Designing a minibinder against a YqgF-like resolvase

The starting design is a helical minibinder of 68 residues, set against a Holliday junction-type resolvase (a YqgF-like protein) from Acidithrix ferrooxidans. All structures and binding outcomes here are computed predictions, with no measurements behind them.

Target sequence: MAKYVALDLGKRRVGVAVGNNLIGVAVPSESFLVSGDLMLEIDKLVSHLMDYDPSVIVIGDPVSLNGSSGIASSWVHEIGNEIARVGKIEIVYVDERLTTRSATRELAQTGQRGKKLRSRVDSASAAVILSSYFDTINGHDS

Starting binder: SEQDKQIYKDVLEMIDNLEELFEVNAKSAKRILEKLMNSMAKFPDSKEIIEARIKLRELKEKFDRLSQ

Predicted complex (target, then binder):
Amino acid sequence: MAKYVALDLGKRRVGVAVGNNLIGVAVPSESFLVSGDLMLEIDKLVSHLMDYDPSVIVIGDPVSLNGSSGIASSWVHEIGNEIARVGKIEIVYVDERLTTRSATRELAQTGQRGKKLRSRVDSASAAVILSSYFDTINGHDS
Amino acid sequence: SEQDKQIYKDVLEMIDNLEELFEVNAKSAKRILEKLMNSMAKFPDSKEIIEARIKLRELKEKFDRLSQ
């Protein structure tokens, strides 16, 4: 049994979702606001994440087949490496292209379009990432 | 058991997150709560699991009142 925290990394916000692999339900949490450069705020981010007491941090990887997406994926891995170094915690990456479009569409269709809803939309993406990961590991072992 | 104690702690944390989500998207919070209640129904009974289910039912009643 392990506790997971999923991140949807962005330059201005980090979406956060939490879950337990036995319960298999991902819940969106409040996003982390980036005040400047996220690379300079890794200690603060890691301190926030450790309040959840996670065993593993799951990071969405914006991989694509063309070369322009390699820059975004490289940045995500640079941030992830720093999180791993500072937090001394296992990092798992989930390919965002392979997360379900149905789950993302379902959350977007629930009327989450207000300004306050935008911060939860960032965390909704993290919840989709974590739910997809749980389907992979629980579909095999449960 | 120790696993059930950890499940209980995780459920309490999820409840806090769902209460915050409810304030900005009640429909999504209710939907996730139903998934959580369905998941918790699958565990064998224990003191901690029964307590977790009670807390989730209390949250559902609160959400139902607030969304009248």

Helix 1 of the binder supplies most of the interface. Its I7, M14, L18 and L21 lie along a nonpolar stretch of the target that includes I23, V27 and P28. Binder D10 hydrogen-bonds to target N20, while binder E13 and E20 form salt bridges with target K3 and R120, respectively. From helix 2, S39 hydrogen-bonds to the backbone of target I23, and F43, in the following loop, covers target L22 and I23.

Each candidate makes one or two swaps in the binder and is compared with the current lead, the best design so far.

Q: What does L18F/S28W do? Binder L18, in helix 1, rests on target V27, while S28, in helix 2, has no lasting contact.

A: Predicted binding is weaker, so the starting design remains the current lead. F18 still meets target V27, and W28 reaches target P28 and A124. Binder E20 and N25 gain contacts with target K116 and L107, but binder I32 loses target P28. The larger rings may disturb the existing packing, though neither swap can be singled out.

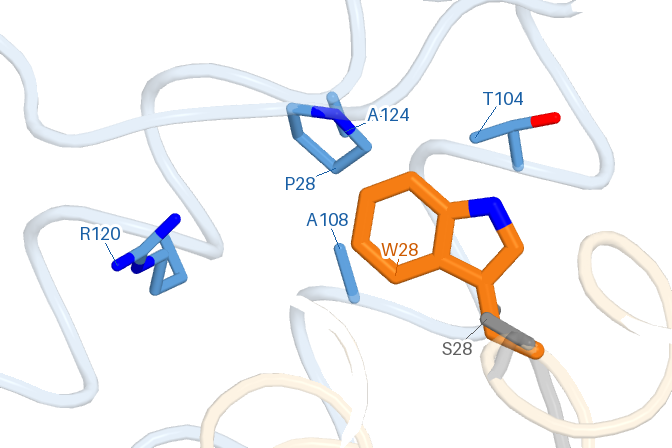
S28W near target P28 and A124, with the old binder laid onto the new pose, the old side chain gray, the new one orange and target residues blue. Throughout, dashed lines are the polar contacts of just the one model drawn; some don't hold up in repeat predictions, and the text doesn't count them.

Q: How does S28D/K35E fare? Both sit in helix 2, where S28 has no regular partner and K35 only grazes target V25.

A: This candidate comes out ahead in the prediction and becomes the current lead. E35 settles against target V25, and D28 brushes target L107 and T110. Better packing at position 35 or the more negative charge may help, but the two swaps cannot be separated here.

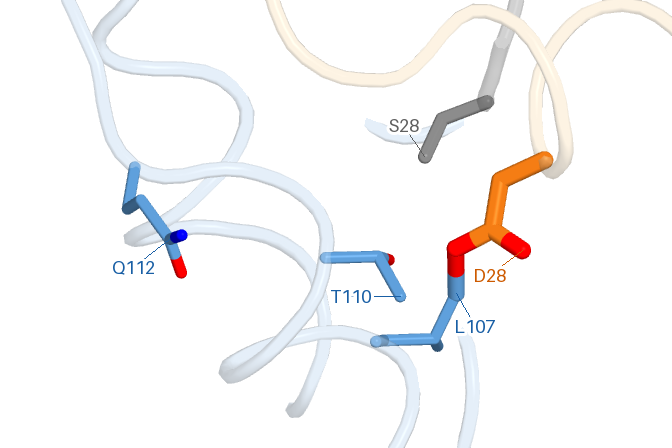
S28D with target L107, T110 and Q112.

Q: What happens with N25L? N25, in the loop between helices 1 and 2, lightly touches target L107 and T110.

A: The modelled interaction gets much weaker, and the swap is dropped. The binder can no longer be placed reliably, so there are no new contacts to interpret. Asparagine often supports turns and helix starts, a role leucine may fill poorly.

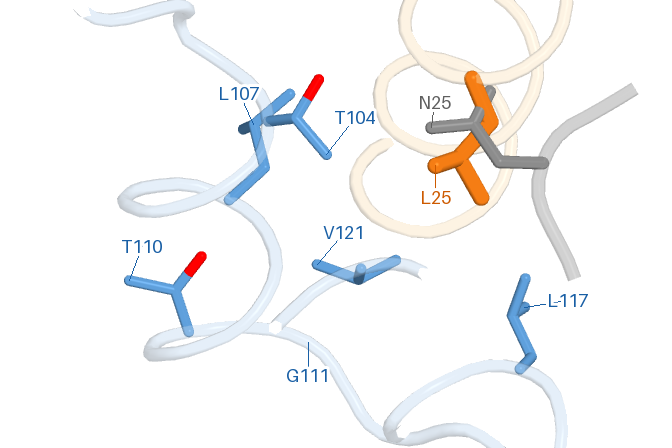
N25L near target L107, T110 and V121.

Q: And E35I/L36W, in helix 2? E35 lies against target V25, and L36 skims target I23 and V25.

A: The pair is predicted to be severely damaging and is not kept. No dependable binding arrangement emerges. Tryptophan may be too large for this spot, and isoleucine suits a helix less well than glutamate, so either could contribute.

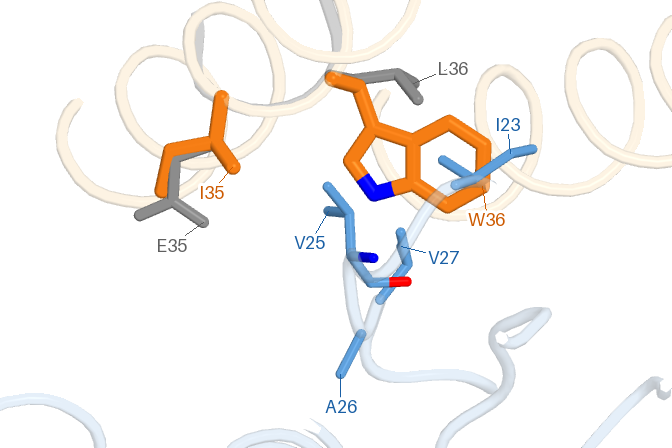
E35I/L36W laid onto the earlier design's pose, beside target I23, V25, A26 and V27.

Q: What is the effect of I7F? In helix 1, I7 contacts target M1 and I23.

A: It comes out behind in the prediction, and I7 stays. F7 keeps both partners, but binder F43 loses its contact with target I23. The new ring probably competes with F43 for room around that residue.

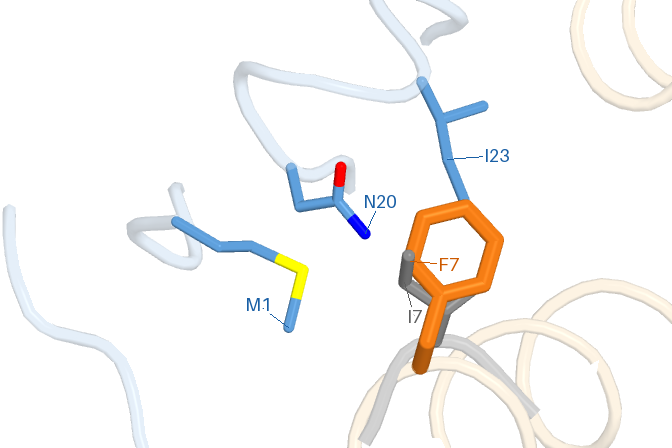
I7F with target M1, N20 and I23.

Q: How about N17D/S39Y? N17, in helix 1, is in faint contact with target V27, P28, S29 and R120. S39, in helix 2, sits against target I23 and hydrogen-bonds to its backbone.

A: The combination is computed to be highly unfavorable and is discarded. The binder's position becomes uncertain. Tyrosine is probably too long to reproduce serine's close hydrogen bond, and aspartate loses asparagine's side-chain hydrogen-bond donor. Which matters more is unresolved.

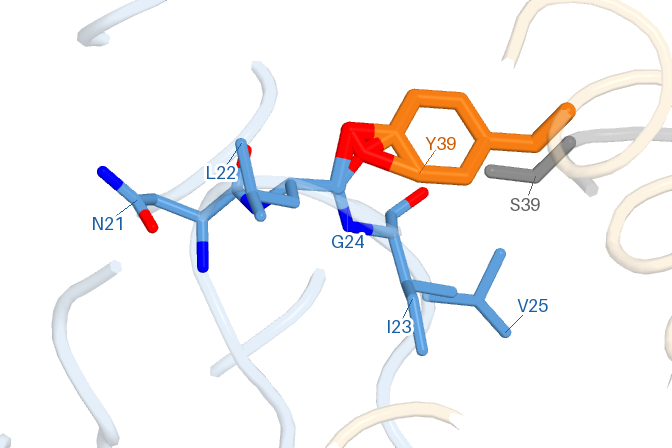
S39Y beside target L22, I23, G24 and V25.

Q: What follows from V24G? V24, at the end of helix 1, leans on target R120 in the current lead.

A: Predicted binding is stronger, and the swap is carried forward. G24 only brushes target V121, but binder L21 now packs against it, while binder E20 loses its salt bridge to target R120. Removing the side chain may let L21 settle closer, or glycine may ease the turn out of the helix.

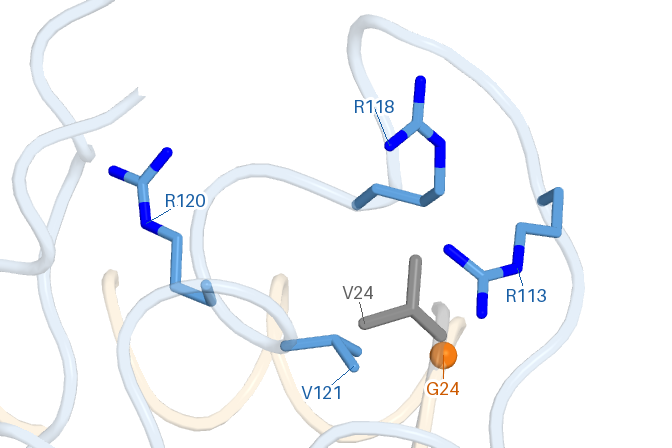
V24G with target R113, R118, R120 and V121.

Q: What does D28W change? D28, in helix 2, has no persistent target contact at this stage.

A: Predicted binding is about the same, so D28 is retained. Yet W28 spreads over target P28, T104, L107, A108, A124 and A127. Binder N25 gains a hydrogen bond to the backbone of target A108 and binder R31 meets target L107, while binder L36 leaves target V25. Gains and losses may cancel, and a wider footprint alone does not improve the prediction.

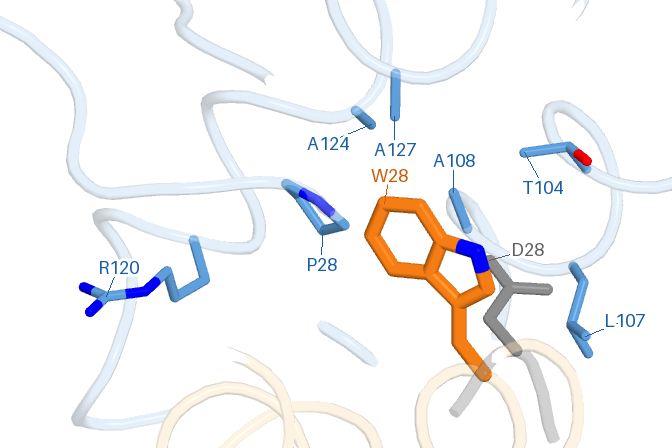
D28W among target P28, T104, L107, A108, A124 and A127.

Q: Where does L36F leave the design? L36, in helix 2, rests against target V25.

A: It falls far behind in the prediction, and leucine stays. No trustworthy placement is found. A rigid ring likely does not fit here, which suggests that L36W could have been enough to sink the earlier E35I/L36W candidate.

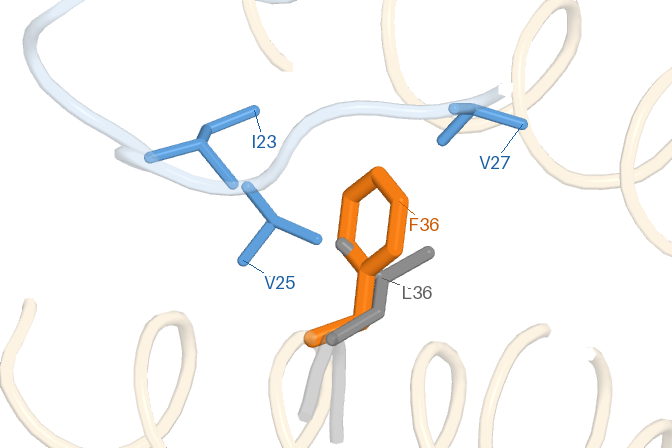
L36F with target I23, V25 and V27.

Q: What comes of F43V? This loop residue covers target L22 and I23.

A: Predicted binding is much weaker, so F43 is kept. V43 makes no sustained contact with the target. Valine is nonpolar too, but apparently too short to reach the patch that the ring covers.

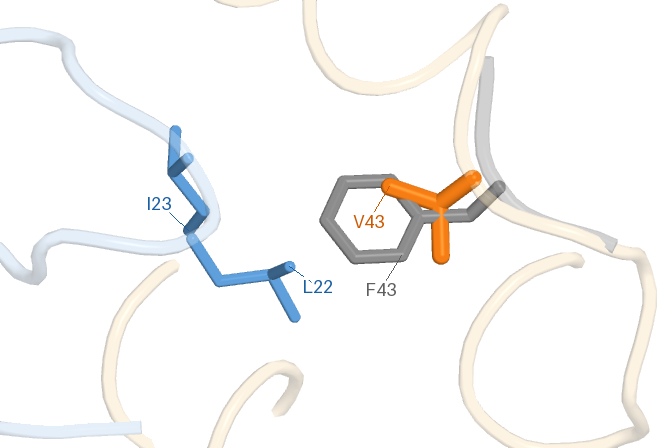
F43V with target L22 and I23.

Q: How does E35Q compare? E35, in helix 2, lies on target V25.

A: It is predicted to be tolerated, with no clear gain, and E35 remains. Q35 keeps the contact with target V25, although binder L36 loses its own. Negative charge seems unnecessary here, since a neutral side chain of similar shape serves about as well.

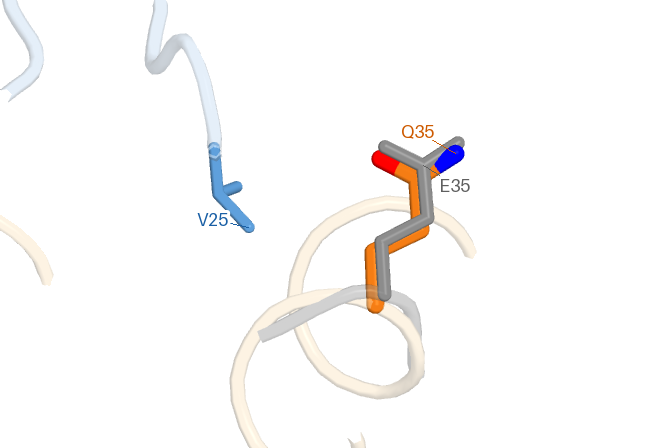
E35Q beside target V25.

Q: What about M14A? M14, in the middle of helix 1, contacts target I23 and V27.

A: The modelled interaction gets stronger, making this candidate the current lead. A14 keeps target V27 and gives up I23, so the contacts do not explain the gain. Alanine favors helices, and its small size may let this one sit more comfortably on the target.

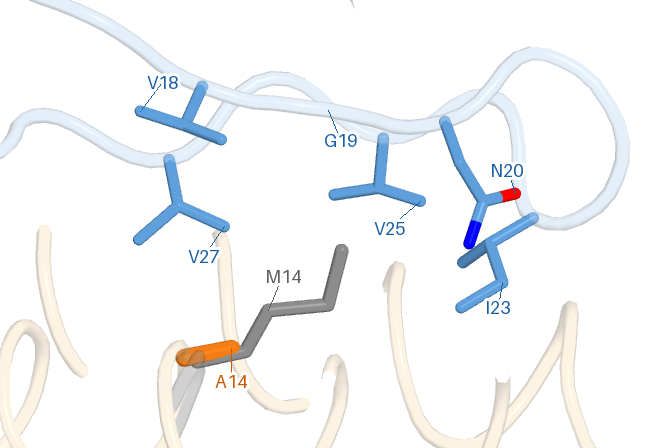
M14A near target V18, G19, I23 and V27.

Q: What does R31W bring? R31, in helix 2, now has only a glancing contact with target E106.

A: The swap is computed to be unfavorable and is set aside. W31 finds no regular partner. It may forfeit a loose attraction to the target's glutamate while leaving a large ring exposed.

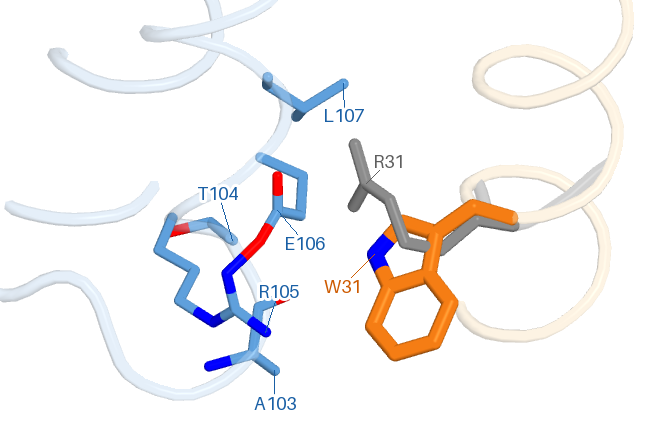
R31W with target residues A103 through L107, including E106.

Q: How does I15M/A26P turn out? Neither I15, in helix 1, nor A26, at the start of helix 2, is in steady contact with the target.

A: The prediction is essentially level, and the current lead stands. Neither new residue engages the target, though binder M40 loses contact with target I23. Proline is often accepted at the start of a helix, which may be why the pair is tolerated.

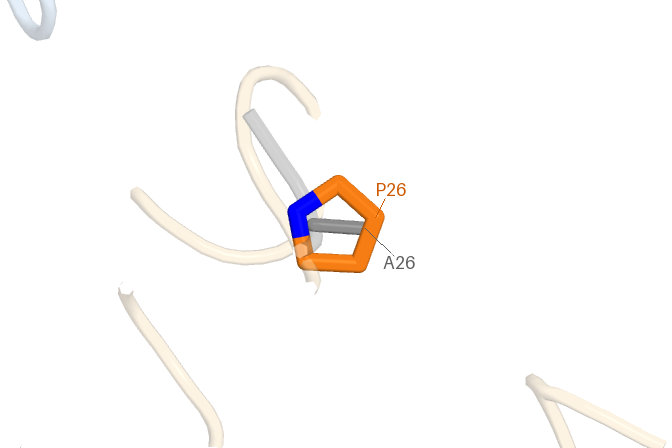
A26P, with no target residue close enough to be drawn.

Q: What results from N25D? The loop residue N25 now just reaches target V121.

A: The modelled interaction is about unchanged, and N25 is kept. D25 has the same faint contact. Aspartate shares asparagine's small polar shape and suitability for turns, so the contrast with N25L suggests that this position mainly shapes the loop.

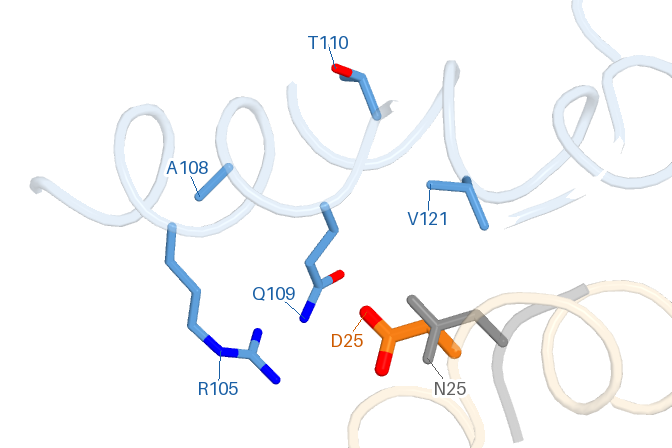
N25D near target A108, T110 and V121.

Q: What happens with Q3S/F43V? Q3, early in helix 1, touches target M1 and L22, and the loop residue F43 lies over target L22 and I23.

A: The candidate is predicted to be very damaging and is dropped. The binder has no well-defined position on the target. F43V alone causes a large predicted loss, so the effect of Q3S remains unknown.

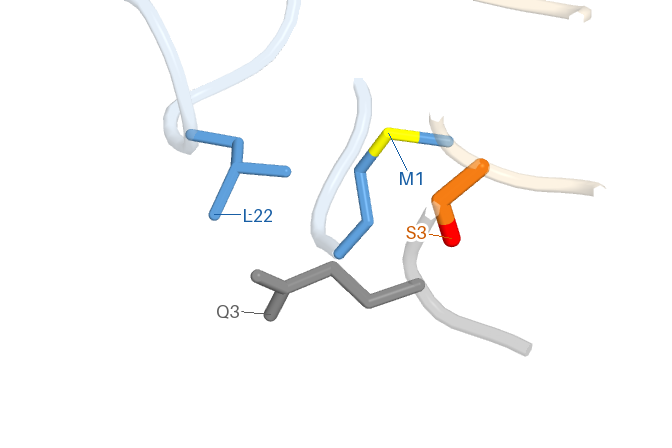
Q3S with target M1 and L22.

The best design overall carries M14A/V24G/S28D/K35E. Its predicted binding is far stronger than that of the starting design, and its interface is modelled with confidence.

Final binder: SEQDKQIYKDVLEAIDNLEELFEGNAKDAKRILEELMNSMAKFPDSKEIIEARIKLRELKEKFDRLSQ

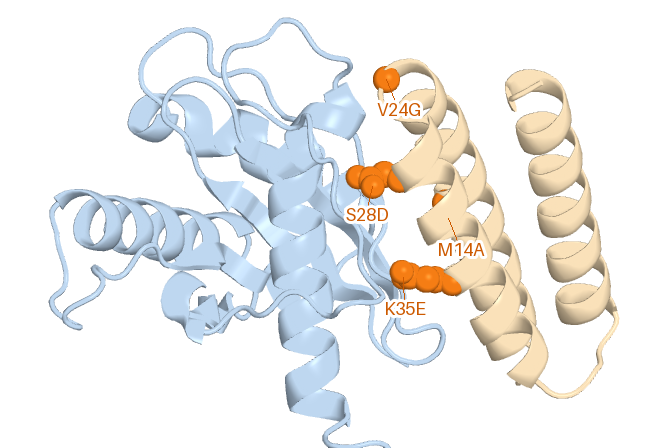
The whole final complex, with the target pale blue, the binder pale orange and the side chains that differ from the start as orange spheres.

Q: What does this target want from a binder?

A: The predictions favor a close nonpolar fit along the target loop from L22 to P28. Binder F43 covers target L22 and I23, with I7 and M40 also meeting I23. Binder E35 and L36 lie on target V25, binder A14 and L18 on target V27, and binder L21 and I32 on target P28, with L21 also reaching target R120 and V121.

Polar contacts frame this strip in the model, though none is tested by a single swap. Binder D10 and E13 pair with target K3, and binder E23 with target R118. Hydrogen bonds join binder D10 to target N20, binder N17 to target S29 and R120, and binder S39 to the backbone of target I23.

On the binder, the predictions favor small residues at 14 and 24, aliphatic side chains over rings at 7 and 36, and phenylalanine over valine at 43. They prefer asparagine or aspartate to leucine at 25, and arginine to tryptophan at 31. D28 and E35 are favored as a pair, although either charge can be given up. Aromatic swaps at 18 and 39 are suspect, but appear only alongside other changes. The main thing to avoid is extra bulk along the contact strip: no candidate that adds an aromatic ring improves predicted binding.